User: What is the target, and where does the binder sit on it?

Expert: The target is a ricin B lectin domain-containing protein from the mushroom family Agaricaceae. The binder, a nanobody, is modelled on a patch of strands and loops with a short helical stretch.

User: Here is the target sequence: MAAPPSGKIFRIFCKAFQKATAYTTSDSCAPISFSNVPAGGSFGQWTWTTRSGGPSNVGMFTNGGNPGYATARDGKVVVCPQAQLGSNDQIVWELVDNHDGTFLVQIPQSKLIWGVDSNSNLVITDAQKGTGASQQFAFA

And here is the starting nanobody: DVQLQESGGGLVQAGGSLRLSCAASGSTSNIFFMGWWRQAPGKEREFVARIDSDKTTKLADSVKGRFTISIDSAENTLALQMNRLKPEDTAVYYCFAIEDRIYWGQGTQVTVSS

The predicted pose of the binder on its target:
């Protein structure tokens, strides 16, 4: 699978799961979780936005059901509306190609990446502690 | 890092016009969006307008036809032209920019008297 094209709707898969995809809920700053249930239609749909003229692998995720940005906050990845974002909230992500159809999703210029925890929640993990299947993501 | 400085706020009678400016400085070459939110006393922040890096604009329904957003890319200066102002437009207007994260200005007061 290739990196998501800007403006196209996709689902987010984690290599640790066969069918589960990322979804959120309607709450403000709602957690992102993985589920086999075709959860919420639009709440499982994402878009990728890049800067015009910028690199295609640096951008932001937005959710179809919960307006807001995928945001790193307090070790978790949540969907927060823009009005609730502060100076410590990271909303820009870098896709690092693993060359097998999956990517690491990284806070730029750091070792901090997406991972899925034992409760199927999307969290921030340290790439130096592992980049296994629970840190490898695909977009389709 | 991006620093934002708003100007152009003030007191104006209903039906009047104001032009807000927001000067962006620092590392500004990678900005995704710039725009405006506003906050009236006792209310939550409200989206007003944004312009993205390809100059596509979006305005809140409450200001469409009255407000225009533009950017002078040579000076990295965002403008909000506000026409036919109403008392309900009274608020602190905050400039924002999204680059690596969101940056907010300090706000500028707009007061529309009847």
């Amino acid at each position: 699978m290739a990196a998501p094209p800007s403006g196209k709707i996709f689902r987010i898969f984690c290599k640790a799961f066969q069918k589960a995809t990322a979804y959120t809920t309607s709450d403000s700053c709602a957690p992102i979780s993985f589920s086999n249930v075709p959860a919420g239609g639009s709440f499982g749909q994402w878009t990728w936005t890049t800067r015009s003229g910028g690199p295609s692998n640096v951008g932001m995720f937005t959710n179809g059901g919960n307006p807001g940005y995928a945001t790193a906050r307090d070790g978790k990845v949540v969907v927060c509306p823009q009005a609730q974002l502060g100076s410590n909230d990271q909303i820009v992500w870098e896709l690092v190609d693993n060359h097998d159809g999956t990517f690491l999703v990284q806070i730029p210029q750091s070792k901090l990446i997406w991972g899925v925890d034992s409760n199927s929640n999307l969290v921030i993990t340290d790439a130096q502690k592992g980049t296994g299947a629970s840190q490898q993501f695909a977009f389709a | 890092d991006v620093q934002l400085q708003e100007s152009g706020g003030g007191l104006v009678q209903a039906g009047g016009s104001l032009r807000l400016s927001c000067a962006a400085s620092g590392s500004t070459s990678n900005i995704f969006f710039m725009g405006w939110w506003r906050q009236a006393p006792g209310k939550e922040r409200e989206f007003v307008a944004r312009i993205d890096s390809d100059k596509t604009t979006k305005l809140a329904d409450s200001v469409k036809g009255r407000f225009t957003i533009s950017i002078d890319s040579a000076e990295n200066t965002l403008a909000l032209q506000m026409n036919r102002l109403k008392p309900e437009d009274t608020a602190v207007y905050y400039c924002f920019a999204i680059e690596d994260r969101i940056y907010w200005g300090q706000g500028t007061q707009v007061t529309v008297s009847s």

What holds them together?

Expert: All structures and binding outcomes here come from computation, not experiment. Numbering runs sequentially along each chain and follows no antibody scheme.

In the binder's CDR1, Asn30 hydrogen-bonds to target Arg51, Phe32 lies against target Thr50, Arg51, Gly59, Met60 and Val92, and Phe33 rests on target Met60. In CDR2, Ser53 bonds to the backbone of target Ser52. From CDR3, Phe96, Ile98 and Ile102 together cover target Met60, Tyr69, Gln82, Leu85 and Ile91, while Arg101 bonds to the backbone of target Ser87. In the framework, Trp37 meets target Gln82 and Ala83, and Trp104 bonds to the backbone of target Leu85.

Each variant is compared with the parent sequence, meaning the best design so far.

User: Relative to the starting sequence, would F33E be expected to raise or lower binding to the target?

Expert: Raise it, most likely. Binder Phe33 only leans on target Met60, whereas Glu33 hydrogen-bonds to target Tyr69 and Gln82. Binder Trp37 also gains a bond to that glutamine, and binder Ser53 settles against target Arg51. A polar side chain seems to make better use of the nearby hydroxyl and amide than a phenyl ring does. This variant becomes the parent sequence.

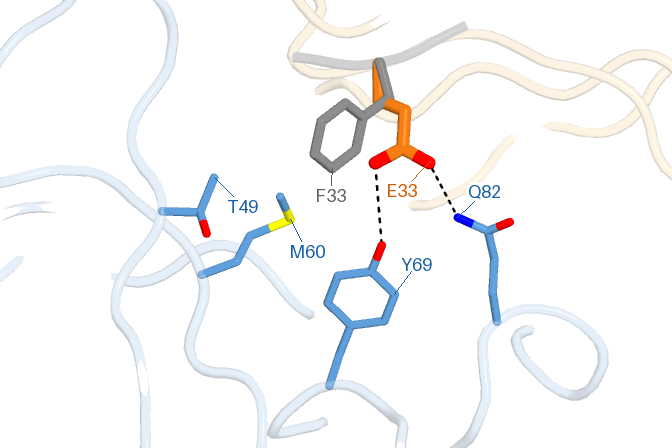
F33E, with the old side chain in gray, the new one in orange, and target Thr49, Met60, Tyr69 and Gln82 in blue. In every panel, a dashed line is a polar contact in that particular model; some don't hold up in repeat predictions, and the text doesn't count them.

User: Briefly: S53N and binding?

Expert: The substitution is predicted to impair it. Binder Asn53 keeps serine's contact with target Arg51 and its bond to the backbone of target Ser52, and adds packing against that residue. Elsewhere, however, hydrogen bonds disappear between binder Asn30 and target Arg51, and from binder Glu33 and Trp37 to target Gln82. The larger side chain may nudge the binder out of position. Ser53 stays.

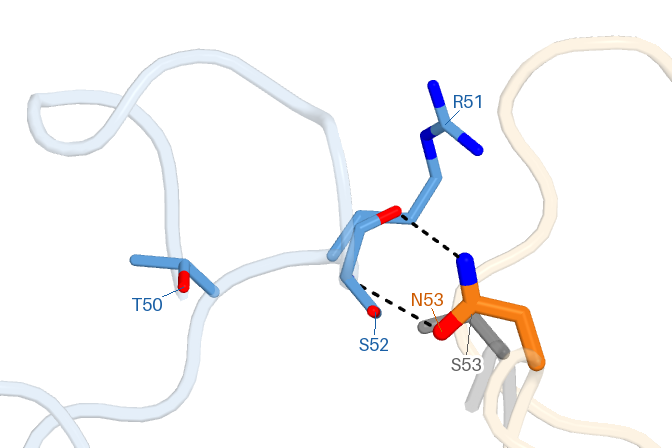
S53N beside target Thr50, Arg51 and Ser52.

User: Does I102F weaken or strengthen binding to the target?

Expert: It strengthens predicted binding greatly. Binder Ile102 touches target Gln82 and Leu85. Phe102 keeps both, reaches target Ile91, and forms backbone-to-backbone hydrogen bonds with target Asn88 and Asp89. Binder Arg101 and Trp104 also gain contacts along that loop, although the bonds from binder Glu33 to target Tyr69 and from binder Arg101 to target Ser87 are lost.

The ring probably fills this partly hydrophobic spot more fully and helps seat CDR3 against the loop. The substitution is carried forward.

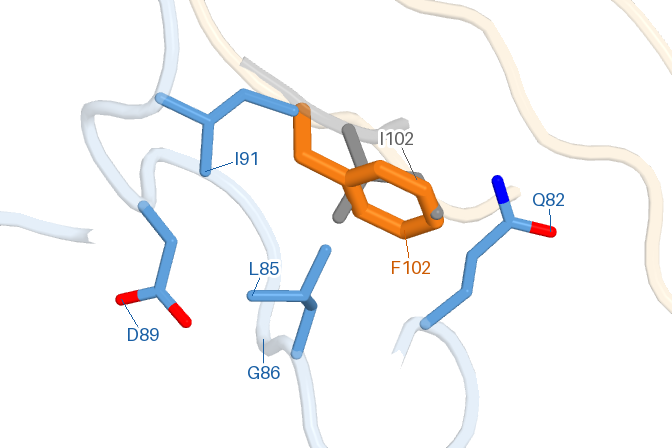
I102F among target Gln82, Leu85, Gly86, Asp89 and Ile91.

User: Is binding better after I31F, M34I and D100L together, or not?

Expert: Better, yes, as modelled. In CDR3, Leu100 keeps the backbone hydrogen bond that aspartate makes to target Gln90 and adds a nonpolar contact with target Pro108. In CDR1, residue 31 only grazes target Arg51 before and after, and residue 34 has no lasting target contact. Binder Ser29 gains a backbone bond to target Arg51 as binder Asn30 loses its hold there, and binder Glu33 regains target Tyr69.

Leucine against proline is a plausible contributor, but the three effects cannot be separated. All three substitutions enter the parent sequence.

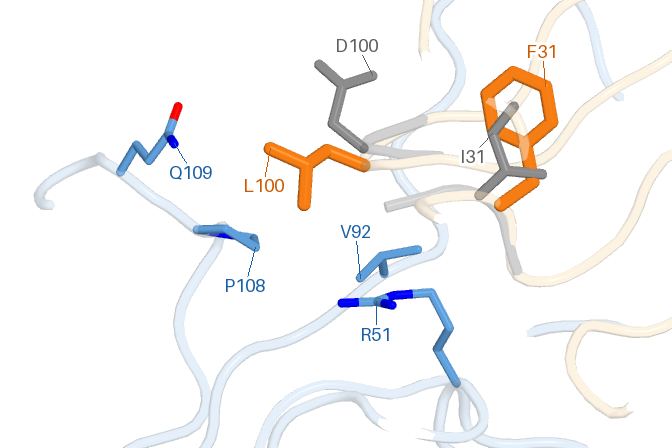
D100L and I31F, with target Arg51, Val92, Pro108 and Gln109.

User: Say whether combining E33F, F96S and F102L hurts or helps binding to the target.

Expert: It hurts badly, according to the prediction. Binder Phe33 lies against target Tyr69 and Gln82 but cannot replace glutamate's hydrogen bonds to them. Binder Ser96 trades ring packing on target Gln82 for a hydrogen bond. Binder Leu102 keeps the backbone bonds but no longer reaches target Ile91. Target Gln82 also loses its bond to binder Trp37 while gaining contact with binder Trp104.

Lost polar pairing and lost aromatic bulk could both matter, and no single substitution can be blamed. The parent sequence stands.

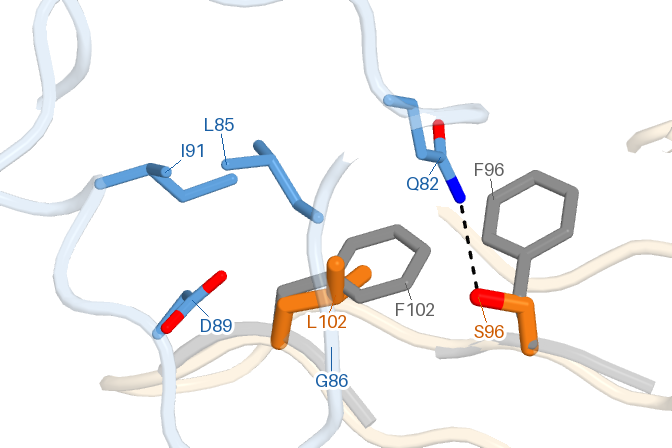
F102L and F96S near target Gln82, Leu85, Gly86, Asp89 and Ile91.

User: Is this binder improved by R101K?

Expert: It appears not; computed binding is about the same. Binder Arg101 lies against target Asn88 and Gln90, bonding to the backbone of the first and also to the second. Lys101 keeps the packing without those bonds. This suggests that the bonds add little overall, perhaps because water competes for them. The parent sequence keeps arginine.

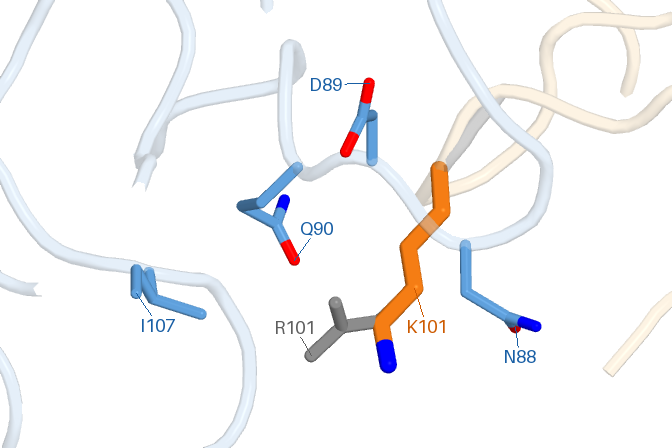
R101K with target Asn88, Asp89, Gln90 and Ile107.

User: Relative to the parent sequence, would F96Y be expected to raise or lower binding?

Expert: Neither; it would be expected to leave binding much as it is. Both rings at binder position 96 rest on target Gln82. Tyrosine adds a hydrogen bond to that residue, while binder Glu33 loses its bond to target Tyr69. The gain and loss may offset each other, or both may be minor. Phe96 is retained.

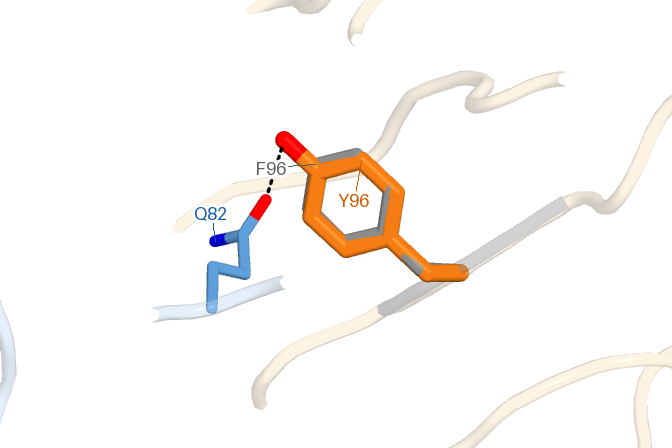
F96Y next to target Gln82.

User: Briefly: F32M and binding?

Expert: No clear effect is predicted. Binder Met32 still covers target Arg51, Gly59, Met60 and Val92, giving up phenylalanine's contacts with target Thr50 and Val58. A flexible hydrophobic side chain apparently covers enough of this patch to stand in for the ring. Phe32 stays.

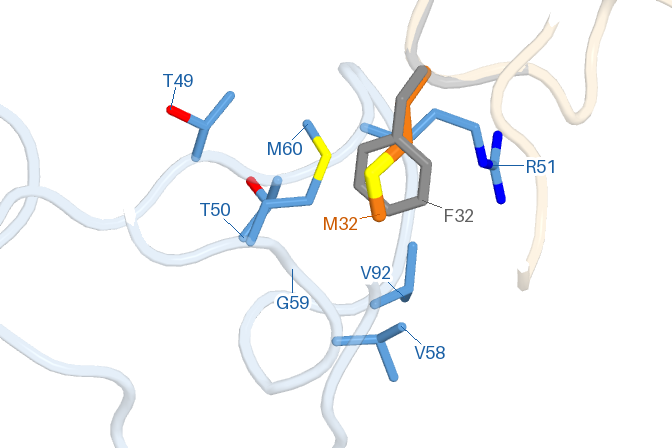
F32M against target residues including Thr50, Arg51, Val58, Gly59, Met60 and Val92.

User: Does E33L weaken or strengthen binding?

Expert: It weakens modelled binding. Binder Glu33 bonds to target Tyr69 and Gln82, but Leu33 merely brushes the tyrosine, and the bond from binder Trp37 to target Gln82 goes too. Leucine, like the original phenylalanine, has no polar group to offer, which supports the idea that this position needs one. Glu33 is kept.

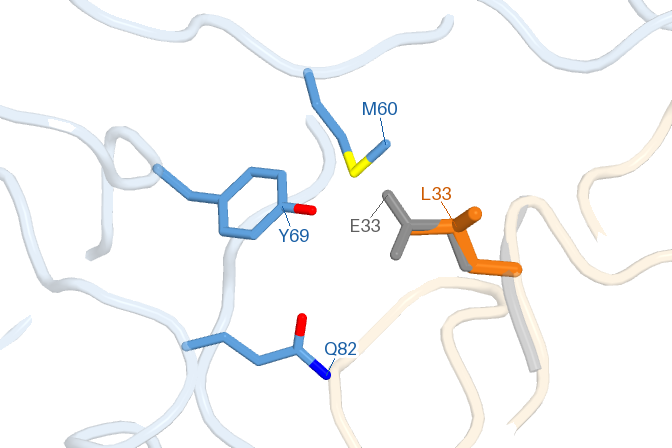
E33L with target Met60, Tyr69 and Gln82.

User: Is binding better after F102M, or not?

Expert: No, it is predicted to be worse. Binder Met102 touches target Gln82, Leu85 and Ile91 just as phenylalanine does, and keeps the backbone bonds to target Asn88 and Asp89, so the contacts do not explain the drop. Possibly a flat, rigid ring fits more snugly and gives up less freedom on binding. Phe102 remains.

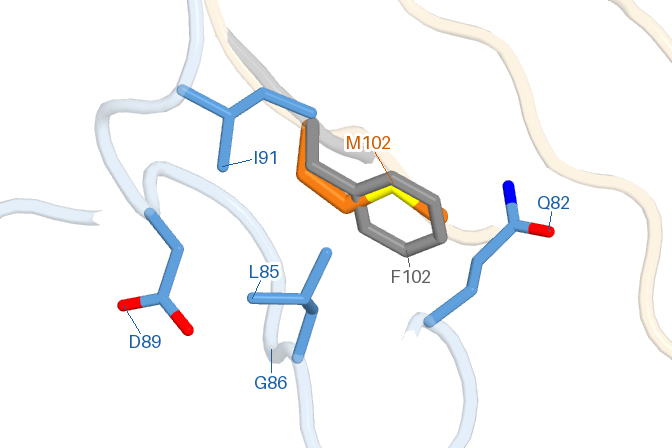
F102M among target Gln82, Leu85, Gly86, Asp89 and Ile91.

User: Say whether D52S, K55G and E99L together hurt or help binding.

Expert: Neither, by the prediction. Binder positions 52 and 55, in CDR2, make no consistent target contact in either form, and position 99, in CDR3, only skims target Val92. Elsewhere, binder Asn30 packing replaces the binder Ser29 bond at target Arg51, and binder Tyr103 meets target Asn88. Removing these three charges together seems to matter little, probably because they lie outside the main contact area. The parent sequence is unchanged.

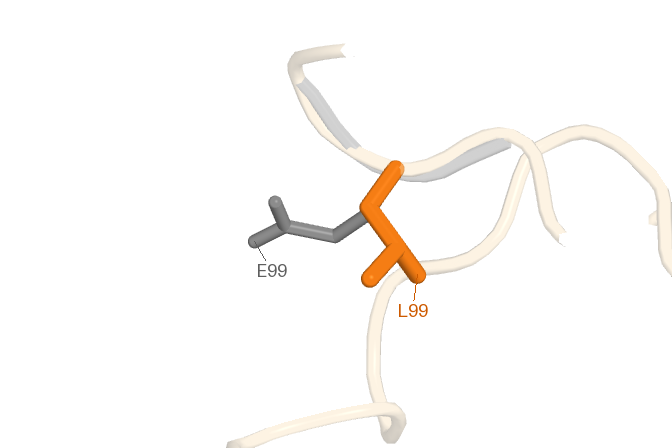
E99L, with no target residue near enough to be drawn.

User: Is this binder improved by N30D, L100Y and F102G?

Expert: It appears not; predicted binding worsens sharply. Binder Gly102 has only glancing contacts, losing both phenylalanine's packing and the backbone bonds to target Asn88 and Asp89. Binder Arg101 loses its bonds to target Asn88 and Gln90, and binder Trp37 its bond to target Gln82. Binder Tyr100 still touches target Pro108, but its backbone bond moves from target Gln90 to Val92. Binder residue 30 hardly reaches target Arg51 either way.

An emptied spot and a looser backbone at binder position 102 are a likely cause, although this variant does not isolate them. None of the three is adopted.

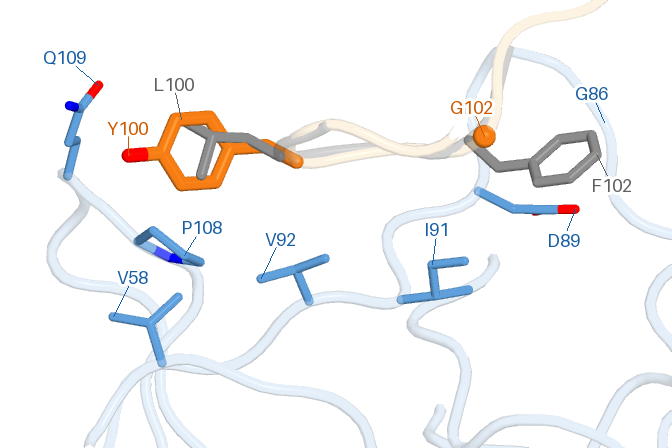
F102G and L100Y, with target residues including Gly86, Asp89, Ile91, Val92 and Pro108.

User: Relative to the parent sequence, would E33R be expected to raise or lower binding?

Expert: Neither; expected binding is about level. Binder Arg33 keeps a hydrogen bond to target Tyr69 but not to target Gln82, which also loses its bond to binder Trp37 and gains contact with binder Trp104. Since reversing the charge is tolerated while leucine and phenylalanine fare worse, hydrogen bonding seems to count for more here than the sign of the charge. Glu33 stays.

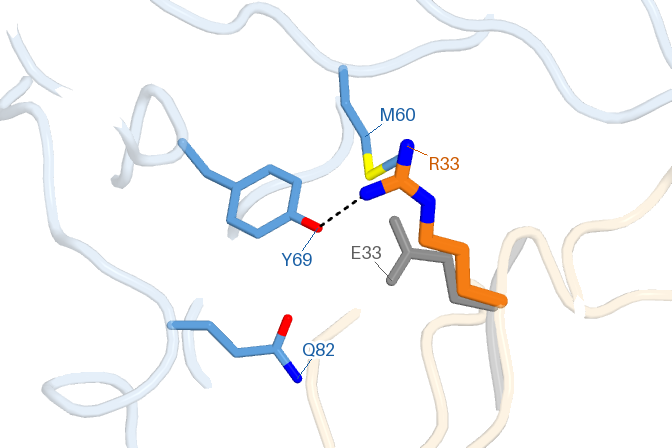
E33R with target Met60, Tyr69 and Gln82.

User: Briefly: S53L, E99M and L100Q, and binding?

Expert: Together they impair it in the model. Binder Leu53 still touches target Arg51 and Ser52 but lacks serine's hydrogen bond. Binder Gln100 keeps the backbone bond to target Gln90 but loses target Pro108, and binder residue 99 stays marginal. The bonds from binder Ser29 to target Arg51 and binder Glu33 to target Tyr69 vanish, while binder Asn30 and Tyr103 gain some packing. The losses at binder positions 53 and 100 are both plausible causes. The variant is set aside.

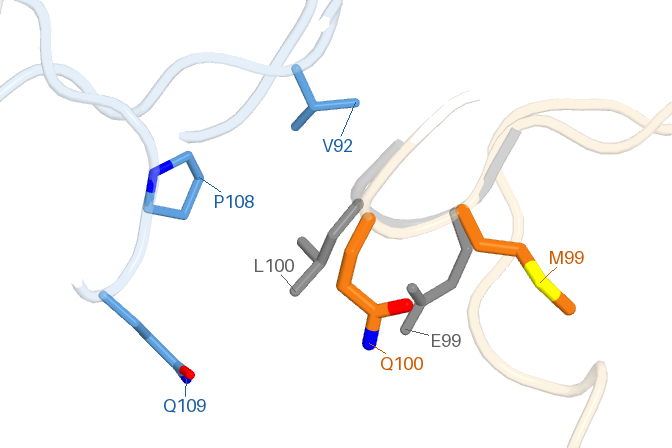
L100Q and E99M near target Val92, Pro108 and Gln109.

User: Does L100R weaken or strengthen binding?

Expert: Neither; predicted binding is steady. Binder Arg100 retains the backbone bond to target Gln90 and exchanges leucine's contact with target Pro108 for a hydrogen bond to target Gln109. One interaction appears to make up for the other. Leu100 is retained.

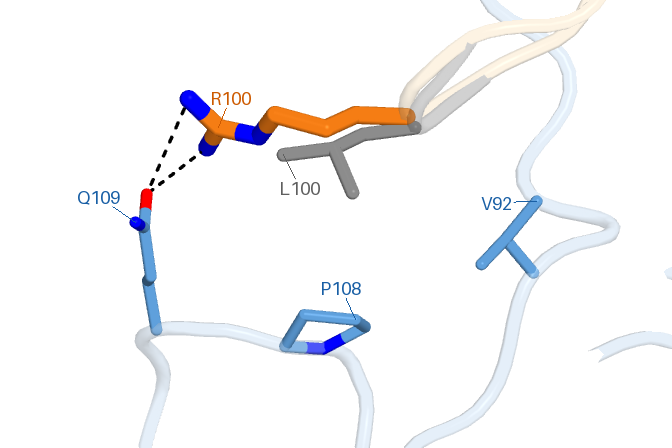
L100R near target Val92, Pro108 and Gln109.

User: Which design comes out best overall?

Expert: The one carrying I31F, F33E, M34I, D100L and I102F. It is predicted to bind far better than the starting nanobody, and its interface is modelled with confidence.

Its sequence is: DVQLQESGGGLVQAGGSLRLSCAASGSTSNFFEIGWWRQAPGKEREFVARIDSDKTTKLADSVKGRFTISIDSAENTLALQMNRLKPEDTAVYYCFAIELRFYWGQGTQVTVSS

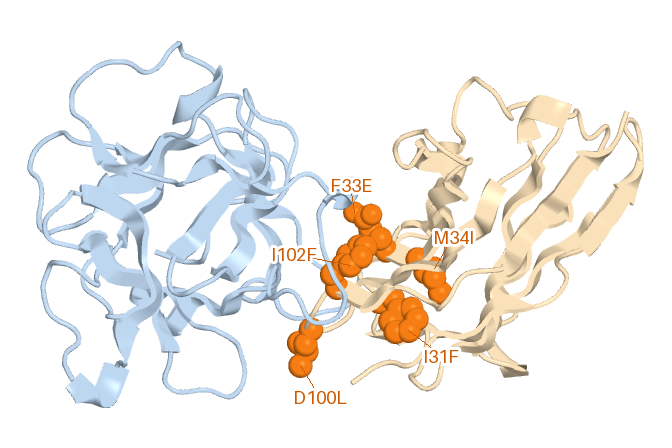
The whole final complex, with the target in pale blue, the binder in pale orange, and side chains that differ from the start as orange spheres.

User: What does this target want from a binder?

Expert: The predictions most clearly favor phenylalanine at binder position 102, lying against target Gln82, Leu85 and Ile91 while its backbone pairs with target Asn88 and Asp89. At binder position 33 they favor a long, hydrogen-bonding side chain near target Tyr69 and Gln82, with glutamate and arginine faring similarly. At binder position 53 they favor a small serine bonding to the backbone of target Ser52.

Other binder positions allow some choice: phenylalanine or methionine at 32, phenylalanine or tyrosine at 96, leucine or arginine at 100, and arginine or lysine at 101. Binder Trp37, Ile98 and Trp104 also form part of the interface, though no variant tests them.

The predictions argue against nonpolar residues at binder position 33, larger ones at 53, and smaller or more flexible ones at 102. They also caution against judging a substitution by one new contact, since the rest of the interface can shift with it.